# Refining a minibinder against a GCN5-related N-acetyltransferase

The target is a GCN5-related N-acetyltransferase.

Target sequence: MLKHLGTKTINTDRLVLRRFEISDANDMFKNWASDKEVSKFLAWDVHKDVMFTELLLDSWISEYSDDTNYHWAIELKEIKEVIGDIKVFHLNDKHACCEIGYCLSRNHWNKGFMSEALNAVIKYLFEEIGLNRIVAMHNTKNIASGKVMIKNNMKYEGTLRQAVKLNDTFYDLSVYSILKSEWNV

Starting binder: MKSRSELRIEELDELIDKSGFSPEDAEFARRMLRKLLRFFNQVAEGGVDPADELQELAKEFYREALKYPGEVKDFVRKLLRFLLDLLQRPR

Predicted starting complex, target first:
Amino acid sequence: MLKHLGTKTINTDRLVLRRFEISDANDMFKNWASDKEVSKFLAWDVHKDVMFTELLLDSWISEYSDDTNYHWAIELKEIKEVIGDIKVFHLNDKHACCEIGYCLSRNHWNKGFMSEALNAVIKYLFEEIGLNRIVAMHNTKNIASGKVMIKNNMKYEGTLRQAVKLNDTFYDLSVYSILKSEWNV
Amino acid sequence: MKSRSELRIEELDELIDKSGFSPEDAEFARRMLRKLLRFFNQVAEGGVDPADELQELAKEFYREALKYPGEVKDFVRKLLRFLLDLLQRPR
């Protein structure tokens, strides 16, 4: 039986993974939600203005009362700004598995921040919540997202052909996973 | 023969009537649903960017939800959640 504890604050060397607050709207809008290059291979449209970002955050914050909700703001300690997020999808208690998705500001790519955040979330989900299997998927064109998965020792499972449609074009999804028995950090 | 959208509106009107909302709250909920139908009709007619229009509608629903306490606010927040799910297309 899983022990759901919800979105608990997690500190890493450089990051604070925490619940979103409504005051994060400006950071989110500035740092990634309005950036077309961040959304390029993801299933959301850039935000037109910060009011839309604020209403989205209000909706996300309302979900935190549910102990099965796992959605972290990634705060960079050095500058005290939110630079991305990481969220659990498709949680299945019976099979003790979930899917994870994430975004990071372009200005902070290639510095190991997303790998650091993913590592901390995987640790929490395996050690505190008791999941057995964690899945992540990326558009095959989004090579950087795949590198984050590989850095966390996730194993390639296959490619789902034409599994997502973006702007009238079908794209493939690469599937990676990690099992609790493989977790050694 | 009614369109798919017209049939759904009549069903939603019946659900609102059965909800136990006050007449004022029911009228407000019905007004929000008519705005949603107008959005779908505008998108079907073309000439607008669906993502831009959906964001504008979501902001309008957010502003309206802030004005109204109680159960009708929860109804509008559920509609807002539905709009946000359309923007966050699943992988």

All structures and binding effects described here are computed predictions, not measurements.

## The target helix around F52 and L55

Design 1 mutates the binder with R77→K/L84→A/R89→I, and predicted affinity is much lower. In the starting baseline, binder helix 4 rests L84 against target F52, L55 and L56, while R77 forms a salt bridge with target D58. Alanine probably leaves this hydrophobic patch underfilled, but the variant cannot be placed reliably.

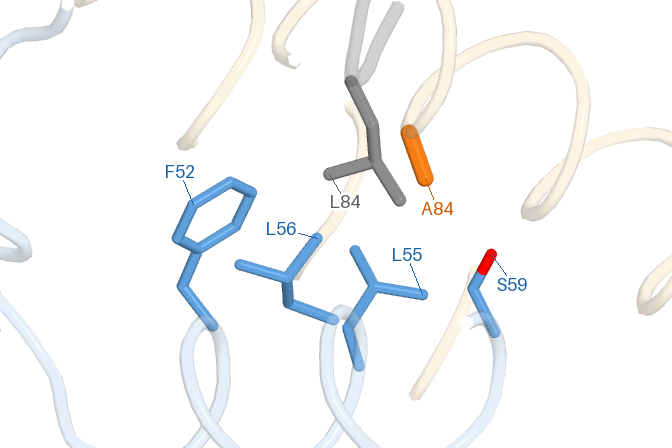
L84→A is shown near target F52, L55, L56 and S59, with the old side chain gray, the new one orange and target residues blue. Each close-up shows one of several predicted models, with close polar atoms joined by dashes; only those that persist from model to model count as bonds in the text.

Design 2, Q55→K/R63→H/R89→M, is predicted to be very harmful. Q55, on binder helix 3, hydrogen-bonds to the backbone of target V46 and K48, whereas both arginines only graze the target. No dependable complex emerges, perhaps because lysine cannot reproduce the amide's bonding pattern.

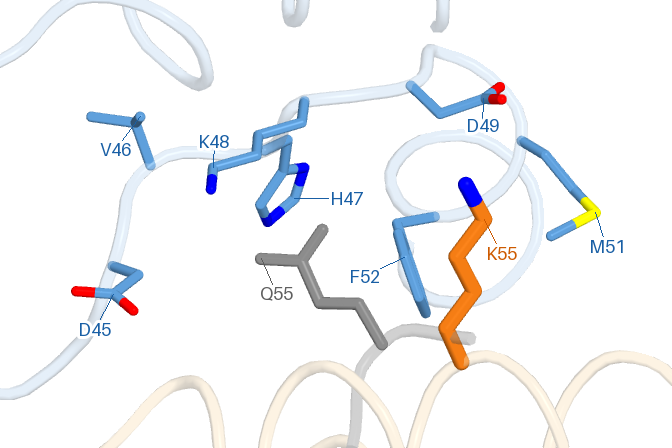
Q55→K appears beside target V46, K48 and F52.

With D52→N/Y62→N/R81→H/L84→T in design 3, predicted binding is greatly reduced. The baseline's Y62 hydrogen-bonds to target E54 and lies across target L55 and D58, while R81 pairs with target E63. Shrinking both Y62 and L84 plausibly sacrifices buried surface, though the new arrangement is uncertain.

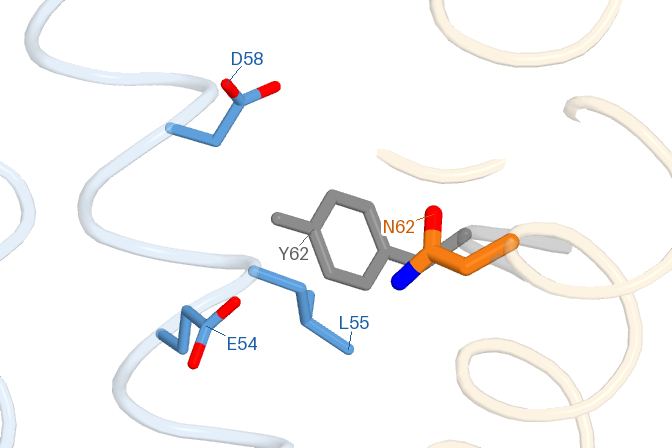
Y62→N is overlaid on the earlier pose beside target E54, L55 and D58.

Design 4, A58→T/R81→N/L84→V, is expected to reduce affinity sharply. Binder A58 and L84 both meet target F52 and L55 in the baseline. Their β-branched replacements suit helices less well, and asparagine cannot keep the salt bridge to target E63. Without a trustworthy model, either explanation remains possible.

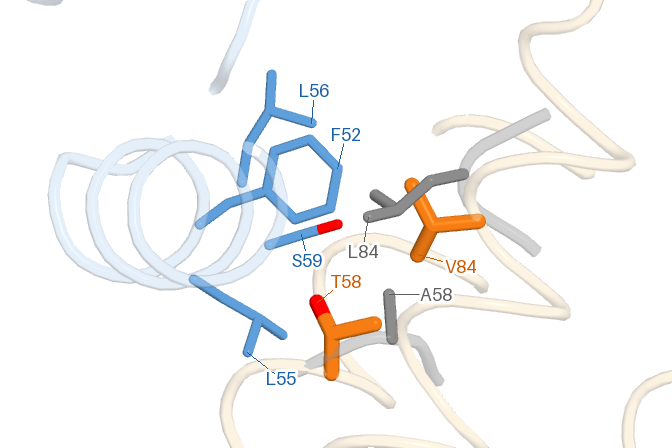
L84→V and A58→T are shown with target F52, L55, L56 and S59.

## The target loop around D45 and D49

Design 5 introduces A65→Q/L87→Y/R91→K, and predicted affinity is much higher. Binder L87 rested against target F52 alone. Tyrosine keeps that contact and adds hydrogen bonds to target H47 and the backbone of target D45, apparently suiting a spot where hydrophobic surface meets a polar loop. At the binder's C-terminus, K91 forms a salt bridge with target D45, where arginine made only glancing contacts elsewhere. Q65 has no steady partner. All three mutations enter the baseline.

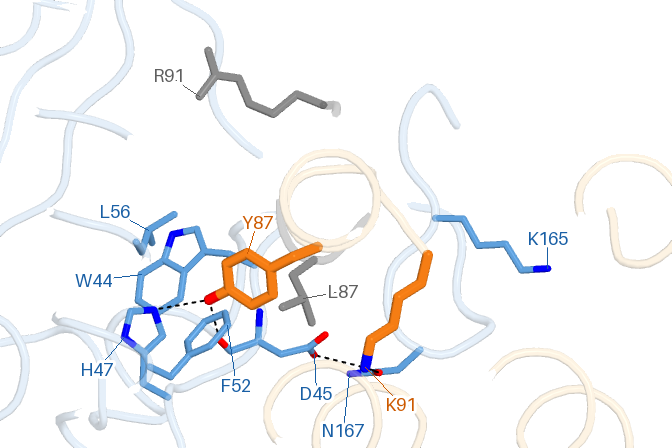
L87→Y and R91→K appear with target W44, D45, H47 and F52.

For design 6, A58→G/Y87→F, predicted binding is strongly reduced. Phenylalanine lacks the hydroxyl that links Y87 to the target loop. Glycine removes the methyl group facing target F52 and L55 and may loosen helix 3. No reliable complex is available to help separate these effects.

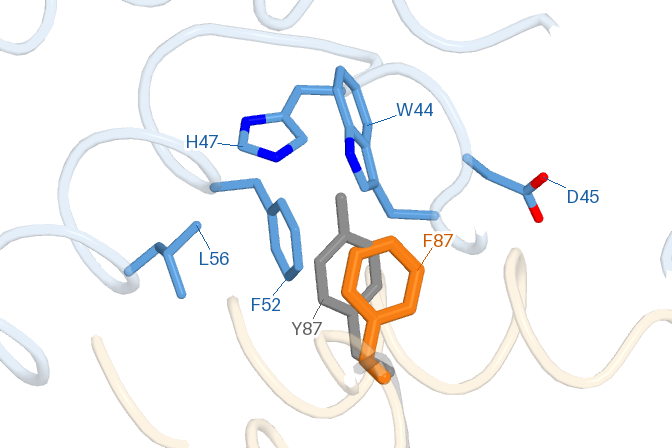
Y87→F is shown near target D45, H47 and F52.

Design 7 combines A58→S/K59→E/R63→K/K91→E, and predicted affinity is far lower. In the baseline, K59 pairs with target D49 and K91 with target D45. The variant's placement is unresolved, but reversing both charges would probably turn attraction into repulsion.

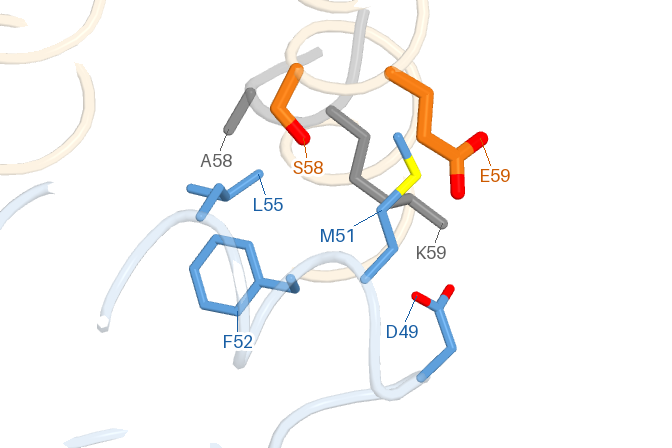
K59→E and A58→S are laid onto the earlier pose beside target D49, M51, F52 and L55.

K59→Q/R81→I, in design 8, is predicted to be highly harmful. Binder K59 lies along target M51 and L55 as it reaches target D49, whereas R81 only brushes the target in this baseline. Losing the lysine's charge is a plausible cause, although the variant has no convincing binding mode to inspect.

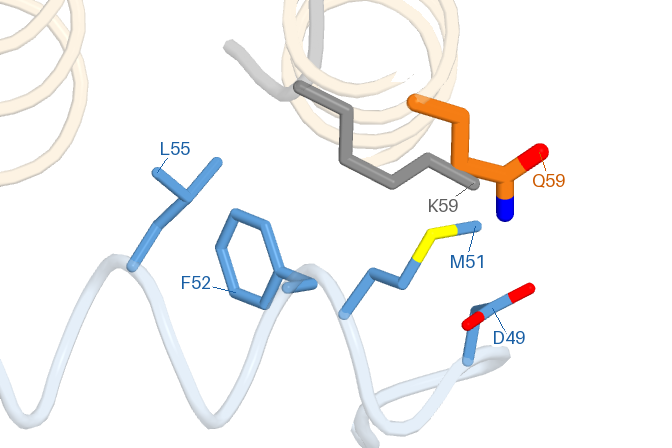
K59→Q appears with target D49, M51, F52 and L55.

Design 9, E56→S/K59→M/Y87→G/P90→A, is expected to reduce affinity greatly. Serine removes a negative charge close to target D49, but methionine forfeits the salt bridge to that residue, and glycine deletes the ring covering target D45 and F52. These losses presumably outweigh any relief, and the complex cannot be modelled with confidence.

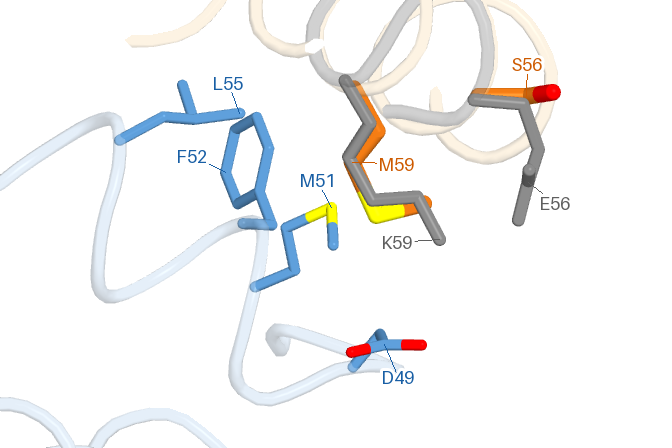
K59→M and E56→S are shown near target D49, M51, F52 and L55.

## Binder helix 4 and the C-terminal tail

In design 10, V76→L/Q88→M/R89→T/P90→S, predicted binding is improved. Binder P90 had no steady contact, but serine hydrogen-bonds to target D45. The unchanged K91 gains hydrogen bonds to the backbone of target S39, K40 and A43, suggesting that a tail without proline settles more easily against the target. M88 and T89 touch only lightly, and L76 has no steady partner. The four mutations are carried forward together.

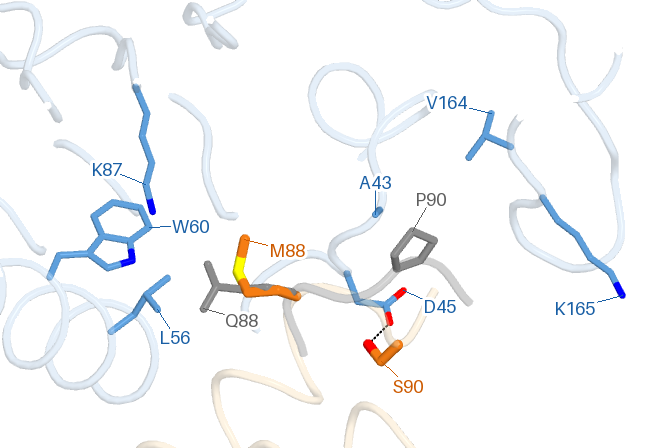
Q88→M and P90→S appear with target A43, D45, L56 and W60.

Design 11 carries A51→K/Q55→T/Y87→F, and predicted affinity is much lower. Binder K51 gains a salt bridge with target D45. However, T55 and F87, while still touching target F52, lose their predecessors' hydrogen bonds to the target loop from D45 to K48. An extra charge pair seems a poor substitute for these directional bonds.

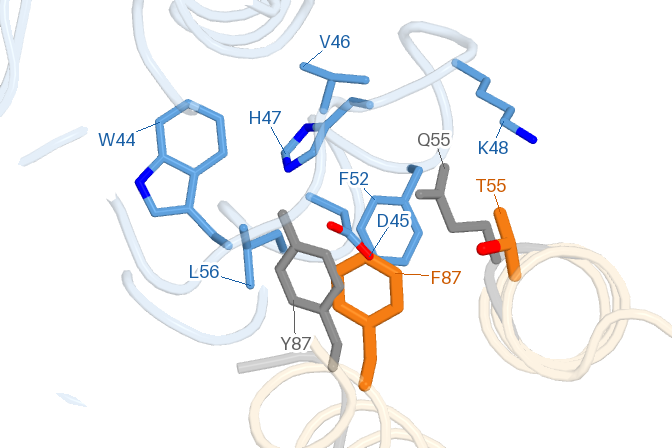
Y87→F and Q55→T are shown beside target W44 through K48 and F52.

Design 12, L80→I/R81→K, is expected to enhance affinity. Lysine preserves the salt bridge with target E63, and isoleucine, like leucine, only skims target L55. Elsewhere, binder Q65 gains a hydrogen bond to target D58 and M88 settles against target W44, so the benefit may be indirect. This design becomes the baseline.

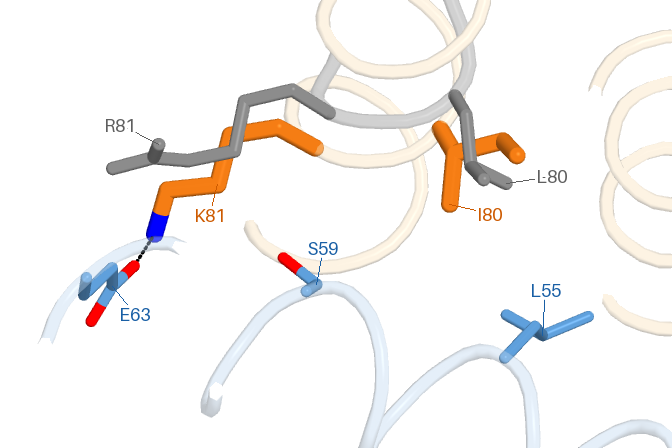
R81→K and L80→I appear near target L55, S59 and E63.

## The binder scaffold and helix 3

With Q42→K/G47→E in design 13, predicted binding is essentially unchanged. These positions, in binder helix 2 and the following loop, make no lasting target contact before or after mutation. The baseline stays as it is.

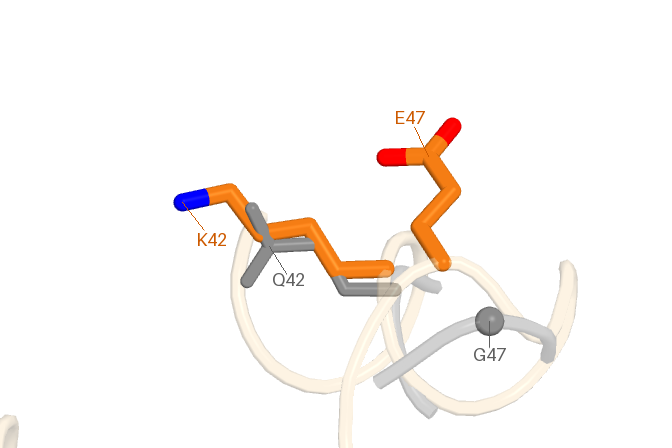
Q42→K and G47→E are shown with no target residue close enough to draw.

Design 14, D52→F/Y62→M/K81→R/K91→E, is predicted to be very harmful. Binder F52 still touches target K48 but gives up the salt bridge, and M62 loses the hydrogen bond to target E54. E91 abandons the lysine's bonds to the target backbone, possibly because target D45 repels it. R81 retains the pairing with target E63, so the other three mutations are likelier causes.

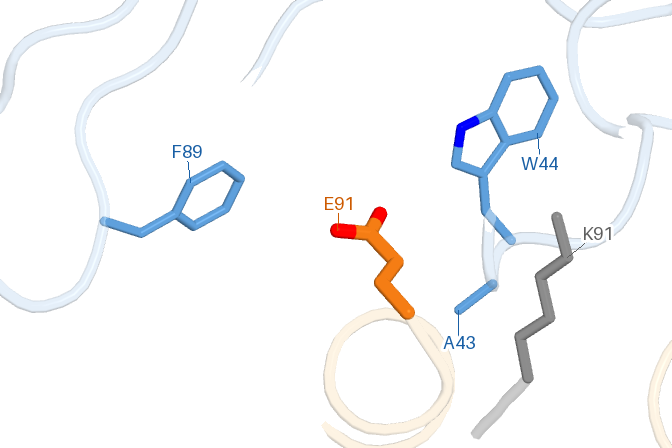
K91→E appears near target A43, W44 and F89, with the old binder laid onto the new pose.

For design 15, I9→V/L33→A/L79→I, predicted affinity is lower. None of these residues, on binder helices 1, 2 and 4, steadily contacts the target, so their own contacts do not explain the result. Altered packing within the binder may account for Q65 losing its bond to target D58.

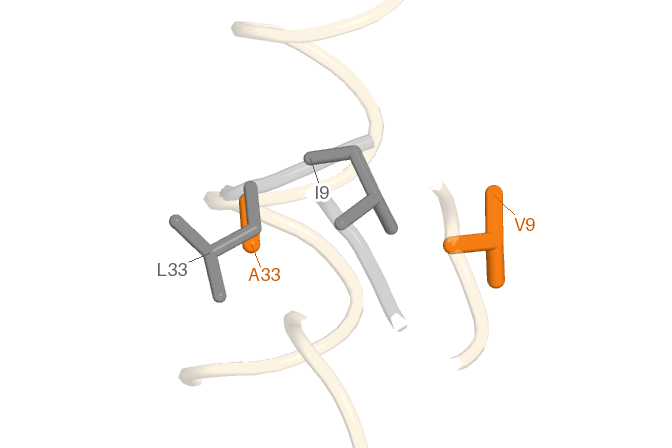
I9→V and L33→A are shown with the old binder laid onto the new pose and no target residue in range.

Design 16, I16→V/L66→K, is predicted to be harmless but of no clear benefit. Binder K66 creates a salt bridge with target E54, while V16 remains out of contact. Q65 loses its bond to target D58, perhaps offsetting the gain, and neither mutation is kept.

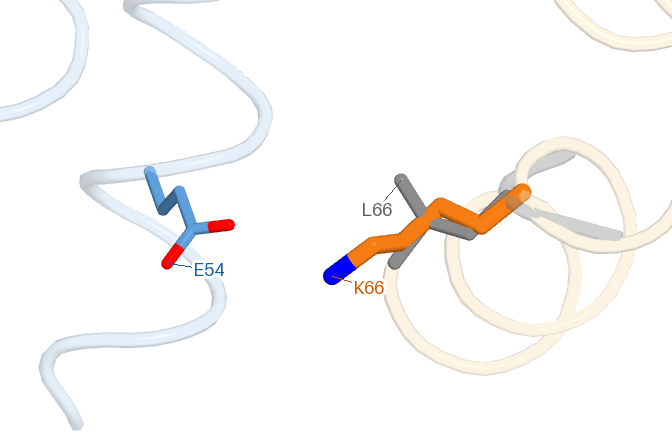
L66→K appears beside target E54.

Design 17 introduces A58→F/Y87→M/T89→W, and predicted binding is greatly reduced. F58 extends its contacts to target L56, but the binder shifts and Y62 trades target E54 for other partners. M87 keeps only target F52, releasing the loop, and W89 merely grazes target A43. Crowding at position 58 and loss of the tyrosine may both contribute.

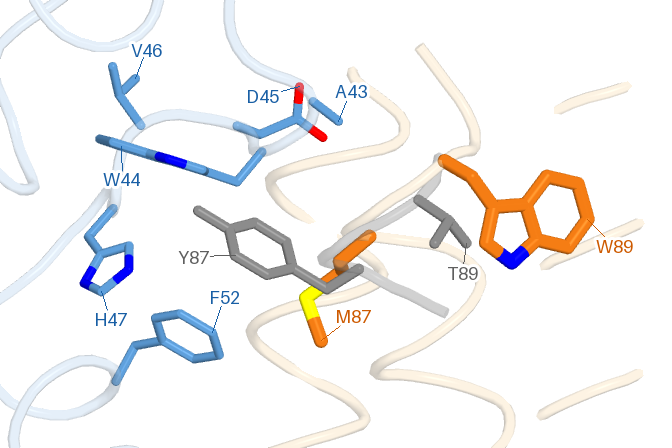
Y87→M and T89→W are shown near target A43, W44, D45 and F52.

## The interface as a whole

Design 12 is the best overall, with a confidently modelled interface and much higher predicted affinity than the starting binder. It carries A65→Q/V76→L/L80→I/R81→K/L87→Y/Q88→M/R89→T/P90→S/R91→K.

Final binder: MKSRSELRIEELDELIDKSGFSPEDAEFARRMLRKLLRFFNQVAEGGVDPADELQELAKEFYREQLKYPGEVKDFLRKLIKFLLDLYMTSK

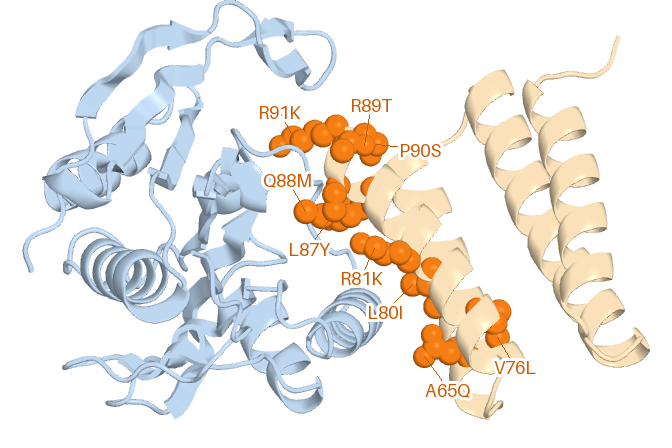
The final complex shows the target in pale blue and the binder in pale orange, with side chains that differ from the start as orange spheres.

The predictions favor a hydrophobic center surrounded by well-placed polar groups, although each positional preference is inferred from mutations made in combination. Over target F52 and L55, they favor a small alanine at binder position 58 and leucine at 84. Along the target loop, they favor the hydrogen-bonding binder residues Q55, Y87 and S90, with M88 against target W44 and K91 reaching the target backbone. Around the rim, binder Y62 and Q65 hydrogen-bond to target E54 and D58. Binder K59, R77 and K81 complement target D49, D58 and E63, and binder D52 pairs with target K48.

The predictions disfavor designs that shrink binder L84, replace A58, strip the hydrogen-bonding groups from positions 55, 62 or 87, remove the positive charge at 59, or put an acidic residue at 91.